The target is a CopY family transcriptional regulator from Bacillota, or possibly one domain of it. Its site combines an extended N-terminal segment, whose backbone can pair with another strand, with neighbouring helices and strands that bear both nonpolar and charged side chains.

Target sequence: MLKKTQDYLSKRESQIMSIIYKKVKASVSEVQDELPDKVSYSTVRALLGILVDKGLLLYESVNKKYIYFLATPKENAEKFAIKDLINTFYNDSVEKAVVALLEYDKESLSDDVLDRLMDLINSRKDDQED

The binder is a nanobody, starting from this sequence: DVQLVESGGGLVQAGGSLGLSCAASGTDIRLYAVGWYRQAPGKQREMVATSSSDGVTLYADSAKGRFTISRDNAKNTVYLQMNSLKPEDTAVYYCNYVAIVLFGRIDKYWGQGTQVTVSS

All structures and effects described here are computed predictions, plausible but unverified by measurement. Numbering runs sequentially along each chain, and residues belong to the binder unless assigned to the target. At the outset, the third binding loop, CDR3, pairs with the target's N-terminal segment, CDR1 lies against target F80, and CDR2 covers target L58 and F69. Each trial is compared with the parent, the best design so far.

Trial 1 introduces V56Y/V101G/R105P/K108S, and the predicted effect is beneficial. Y56 keeps the valine's partners, target L58 and F69, while G101 leaves target D84. P105 trades a salt bridge to that aspartate for nonpolar contact with target L9 and L56, and S108 gives up the lysine's bonds to target T5 and D7. The binder shifts, bringing framework Y37 and M47 to target K54 and D53. These gains may outweigh the losses, though no substitution can be credited alone. The variant becomes the parent.

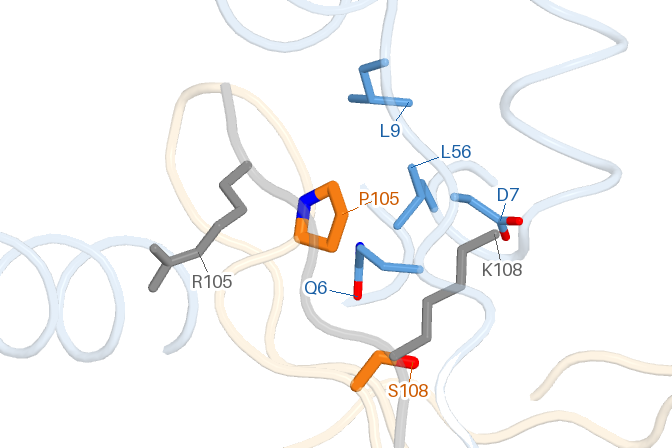
R105P and K108S near target Q6, D7, L9 and L56, with the old binder laid onto the new pose, old side chains gray, new ones orange and target residues blue. In every panel, a dashed line is a polar contact in that particular model; the text follows the consensus of the predictions, so the two can differ.

In trial 2, R30K/Y32K is predicted to fall far below the parent. K30 loses the backbone hydrogen bond to target N76, which L31 takes up as the binder moves. K32 still meets target F80, but L31 no longer does. A charged, flexible chain is plausibly a poorer partner than tyrosine for that aromatic ring.

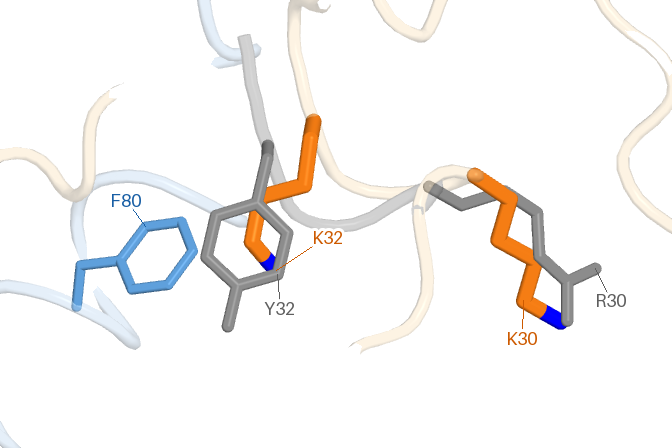
Y32K and R30K, shown with target F80.

Trial 3, L58Q/I100V/G104N/S108F, is predicted to weaken binding greatly. No reliable binding arrangement emerges, so only the old contacts offer clues. In the parent, binder L58 rests on target L58 and Y59, and I100 on target L56, A71 and T72. Making one polar and shortening the other could loosen both patches.

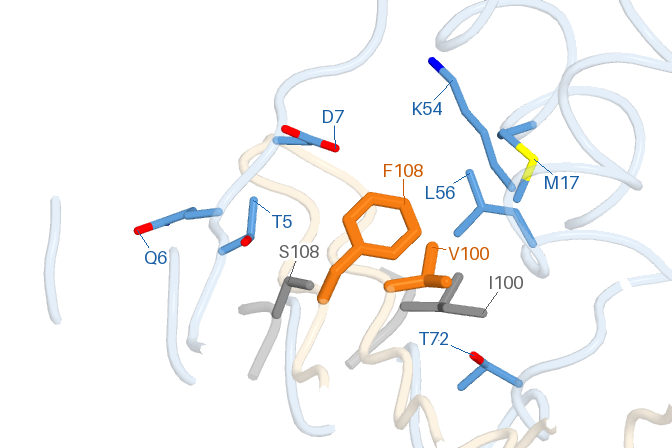
I100V and S108F among target Q6, M17, L56 and T72.

For trial 4, the model suggests that R30I/T50Y/Y56R/Y109F severely weakens the interface, leaving the binder's placement uncertain. The parent's T50 and Y56 both touch target L58. A bulky ring at one position and a charge at the other may suit that nonpolar surface poorly.

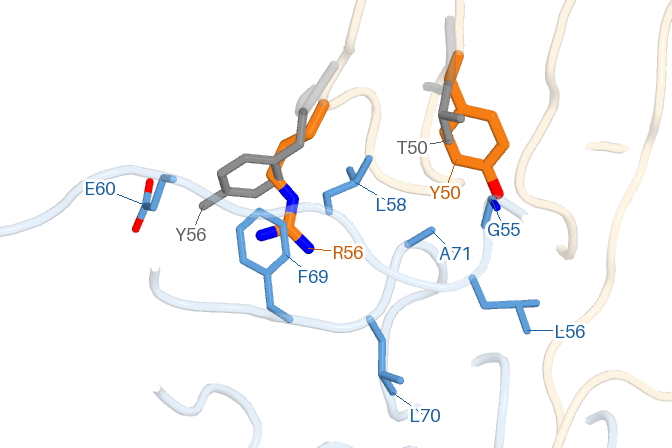
T50Y and Y56R beside target L58, E60 and F69.

Trial 5 tests R30L/G104V, and the computed verdict is strongly detrimental. The complex cannot be modelled with confidence. In the parent, G104 just grazes target L9 and M17, and valine could crowd that spot or forbid a backbone conformation open to glycine. R30L alters a residue bonded to target N76 and may also contribute.

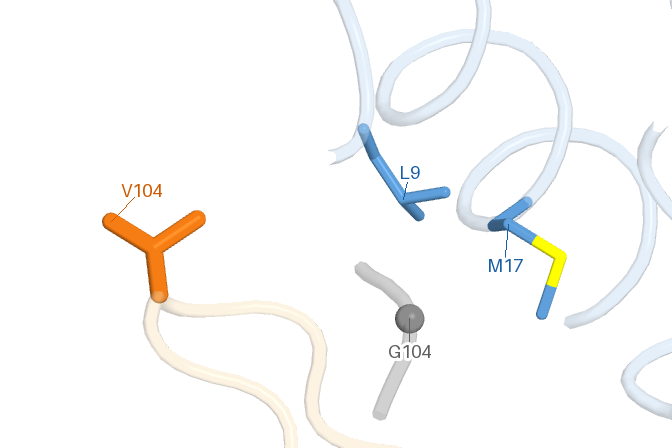
G104V near target L9 and M17, with the variant laid onto the parent's pose.

In trial 6, L58H/Y109V is expected to underperform the parent by a wide margin, again without a dependable pose. Y109 has no stable target contact to lose, whereas binder L58 covers target L58 and Y59. As with glutamine in trial 3, a more polar side chain may be unwelcome there.

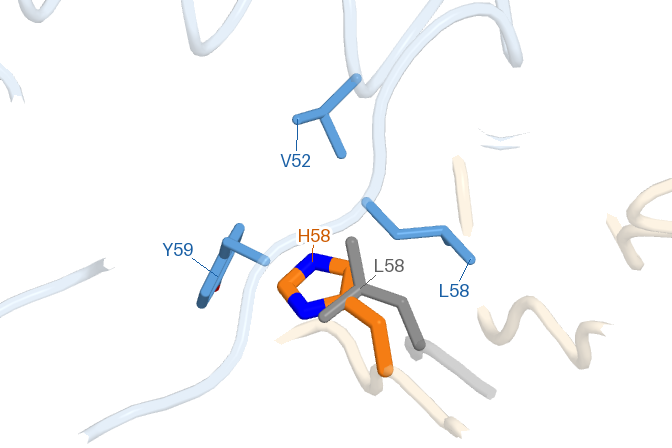
L58H facing target V52, L58 and Y59.

Trial 7, I100V/S108V, is predicted to weaken binding sharply. V100 keeps target L56 and reaches target M17 but leaves target A71 and T72, while V108 finds target Y8. The binder shifts, and the framework contacts with target D53 and K54 disappear. Small changes in CDR3 thus seem able to unseat other parts of the interface.

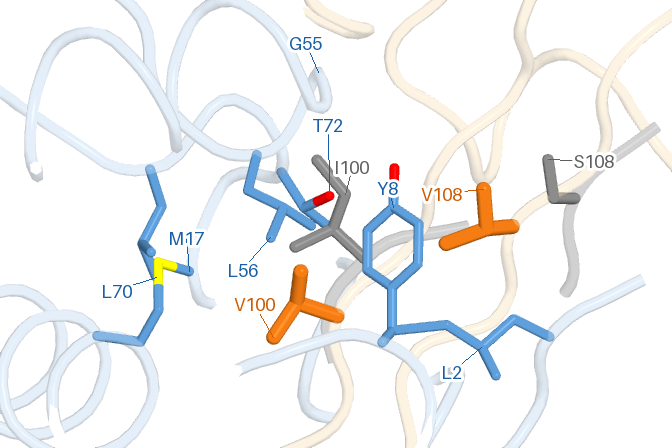
I100V and S108V with target Y8, M17, L56 and T72.

In trial 8, the model indicates that D54E/I100L leaves the interface much weaker. E54 touches target P73 as the aspartate does, while L100 exchanges the isoleucine's partners for target M17. In the altered pose I106 pairs with target D7, but Y37 loses its hydrogen bonds to the backbone of target K54 and G55, apparently a poor trade.

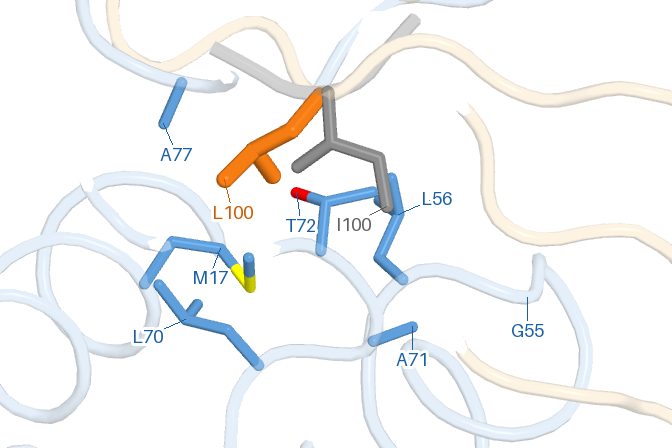
I100L amid target M17, L56, A71 and T72.

Trial 9 makes I100L/P105R, and the predicted effect is beneficial. The binder moves, and L100 settles against target L9. The restored R105 lies along target Q6 and Y8 and forms a salt bridge with target D84, which also gains a hydrogen bond from the backbone of L102. Since I100L also appears in trial 8, its value probably depends on the accompanying substitution. Both changes are carried forward.

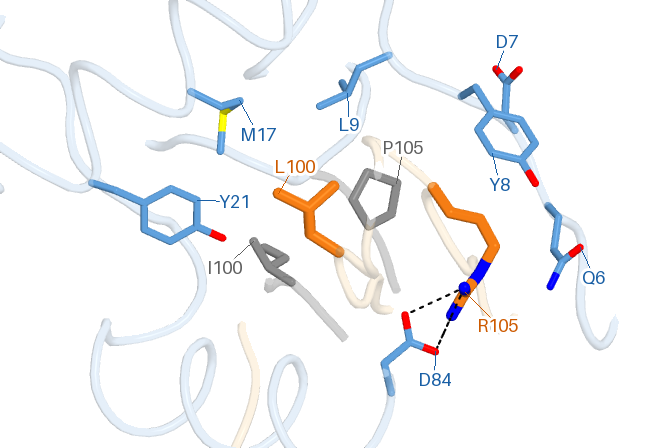
I100L and P105R with target Q6, Y8, L9 and D84.

In trial 10, V98L/L102G/I106Y/Y109F is predicted to trail the new parent. L98, Y106 and F109 all keep their predecessors' partners. G102 retains the backbone hydrogen bond to target D84 but has no side chain to lay against target L85 and F89. That uncovered nonpolar patch is the most evident candidate for the decline.

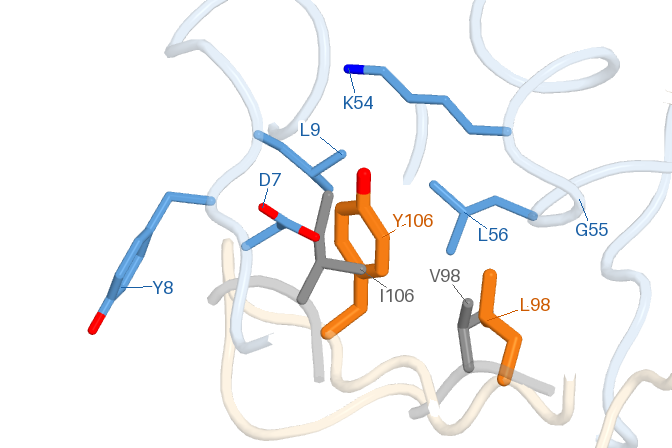
I106Y and V98L beside target D7, L9, G55 and L56.

Trial 11, A33L/L100N/F103D/I106L, is predicted to weaken binding drastically, and yields no trustworthy arrangement. The parent's L100 and F103 touch target L9 and F89, respectively. Burying an amide and a carboxylate against such hydrocarbon surfaces would be costly, although their effects cannot be separated from those of the two new leucines.

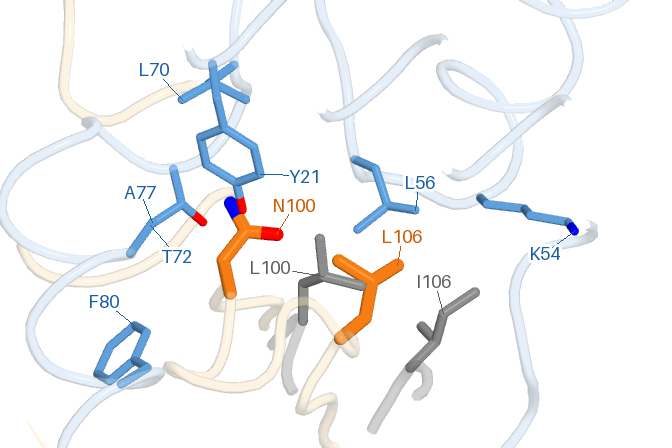
I106L and L100N near target Y21, L56 and F80, with the variant laid onto the parent's pose.

For trial 12, the model suggests that D54Y/D107N/S108A/Y109N weakens the interface. Y54 gains contact with target F69, T72 and P73 and a hydrogen bond to the backbone of target L70, and A108 preserves the pairing with target T5. However, N107 leaves target K4 and N109 only brushes it. Removing an acid and an aromatic ring from around this lysine may cost more than Y54 adds.

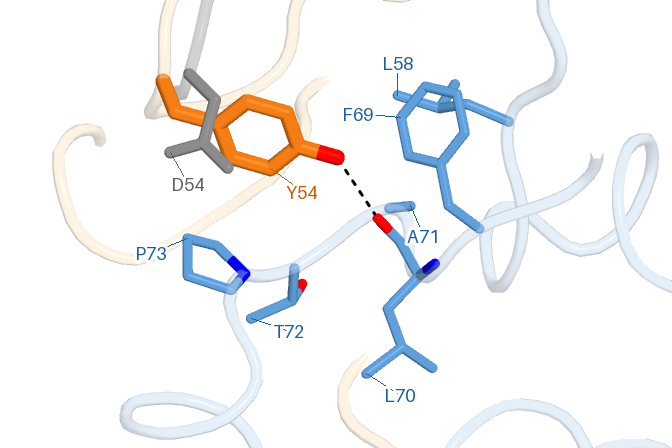
D54Y against target F69, L70, T72 and P73.

Trial 13 tests S52Y/R105L, and the computed verdict is heavily detrimental, with no well-defined complex. Leucine cannot reproduce the salt bridge from R105 to target D84. Tyrosine may also be too large for position 52, where serine only skims target L58 and A71.

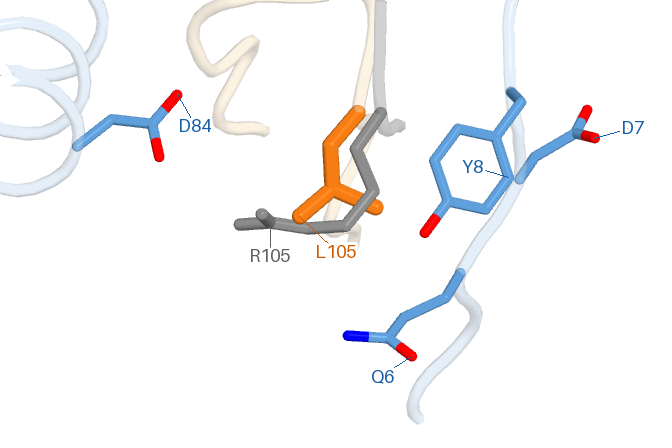
R105L with target Q6, D7, Y8 and D84.

In trial 14, S53L/Y56F is expected to underperform the parent. L53 sits more fully on target P73, and F56 extends its contact from target F69 to target L58, Y59 and E60. Elsewhere V98 leaves target L56, and the hydrogen bond to target N76 passes from L31 to R30. These contacts do not readily explain the decline.

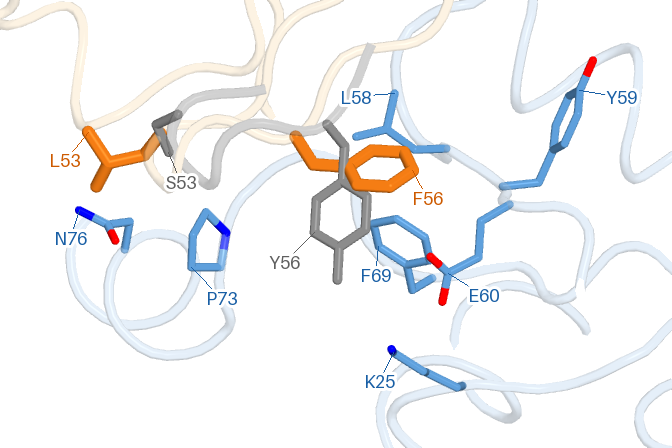
Y56F and S53L near target L58, Y59, E60, F69 and P73.

Trial 15, R105Y/S108N, is predicted to weaken binding. N108 keeps the backbone pairing with target T5. Y105 stays on target Y8 but loses target Q6 and the salt bridge to target D84, suggesting that a neutral ring does only part of the arginine's work.

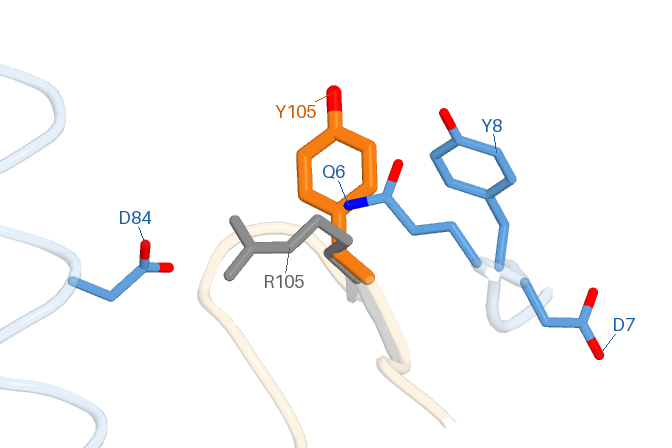
R105Y beside target Q6, Y8 and D84.

In trial 16, the model indicates that A99W/G104V/I106N/D107Y greatly weakens the interface. W99 reaches target K4 and F80, V104 adds target Y8, and Y107 trades target K4 for target D84. The backbone bonds at 104 and 106 survive, but N106 lacks the isoleucine's packing against target D7, L9 and L56. Strand pairing may need that nonpolar support, though the added bulk could also strain the loop.

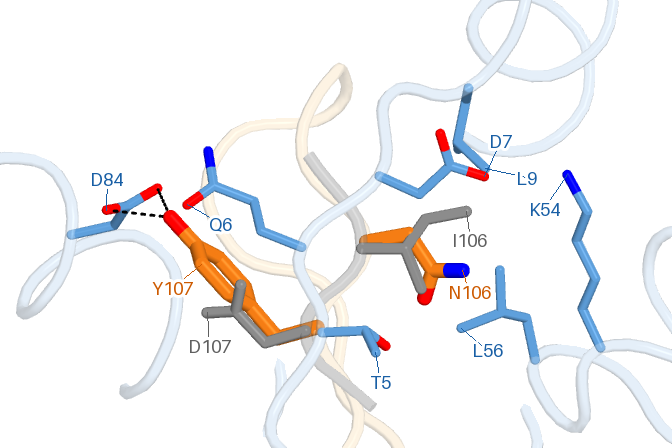
I106N and D107Y among target Q6, D7, L9, L56 and D84.

Trial 17 introduces G101S/R105F, and the predicted effect is strongly detrimental. S101, like glycine, makes only glancing contact with target D84. F105 keeps target Q6 and Y8, so the salt bridge is the evident loss. This points again to the charge at 105, although serine may also restrict the loop's backbone.

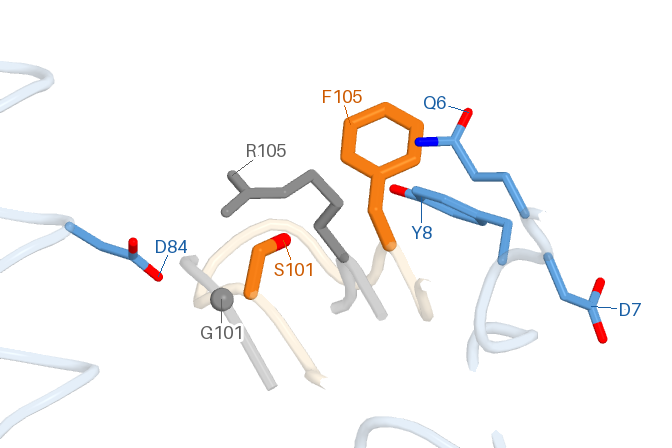
R105F and G101S with target Q6, Y8 and D84.

In trial 18, L102I/I106L is predicted to outperform the parent. I102 keeps the leucine's contacts and backbone hydrogen bond while adding target A81 and T88. L106 holds the pairing with target D7 and the contact with target L56, though it leaves target L9. Meanwhile L100 spreads onto target M17 and L56, and A99 replaces L31 against target F80. Both substitutions alter branching at constant size, so the gain probably reflects a better fit of shape. Both are kept.

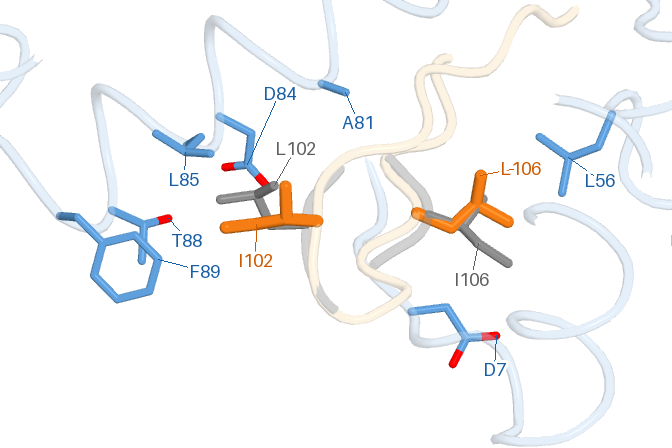
I106L and L102I with target D7, L56, A81, L85, T88 and F89.

This variant is the best design overall, with a confidently modelled interface and a predicted standing far above the start. It carries V56Y/I100L/V101G/L102I/I106L/K108S.

Final sequence: DVQLVESGGGLVQAGGSLGLSCAASGTDIRLYAVGWYRQAPGKQREMVATSSSDGYTLYADSAKGRFTISRDNAKNTVYLQMNSLKPEDTAVYYCNYVALGIFGRLDSYWGQGTQVTVSS

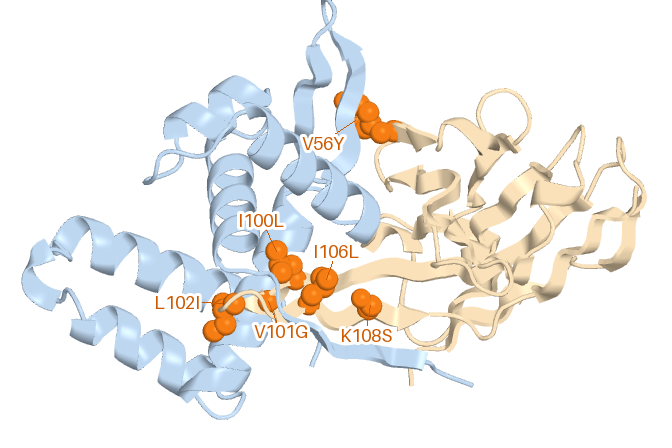
The whole final complex, with the target pale blue, the binder pale orange and side chains that differ from the start as orange spheres.

Against this target, the predictions favor a binder that pairs with the N-terminal strand, with backbone hydrogen bonds from G104, L106, S108 and W110 to target L9, D7, T5 and K3, respectively. Aliphatic side chains support that pairing: leucines at 100 and 106 around target L56, and isoleucine at 102 against the helix bearing target L85 and F89. In this pose, arginine is preferred at 105, where it spans target Y8 and D84, while D107 and Y109 supply an acid and a ring for target K4. Further out, Y32 covers target F80, Y56 covers target F69, and binder L58 rests on target L58 and Y59.

The predictions disfavor polar replacements at 58, 100, 103 and 106, loss of the side chain at 102, leucine or aromatic rings at 105, and replacement of glycine at 104. Extra contact from larger CDR2 residues is no guarantee of improvement. Because every trial combines substitutions, these preferences are inferences, and they apply best when the rest of the interface stays in place.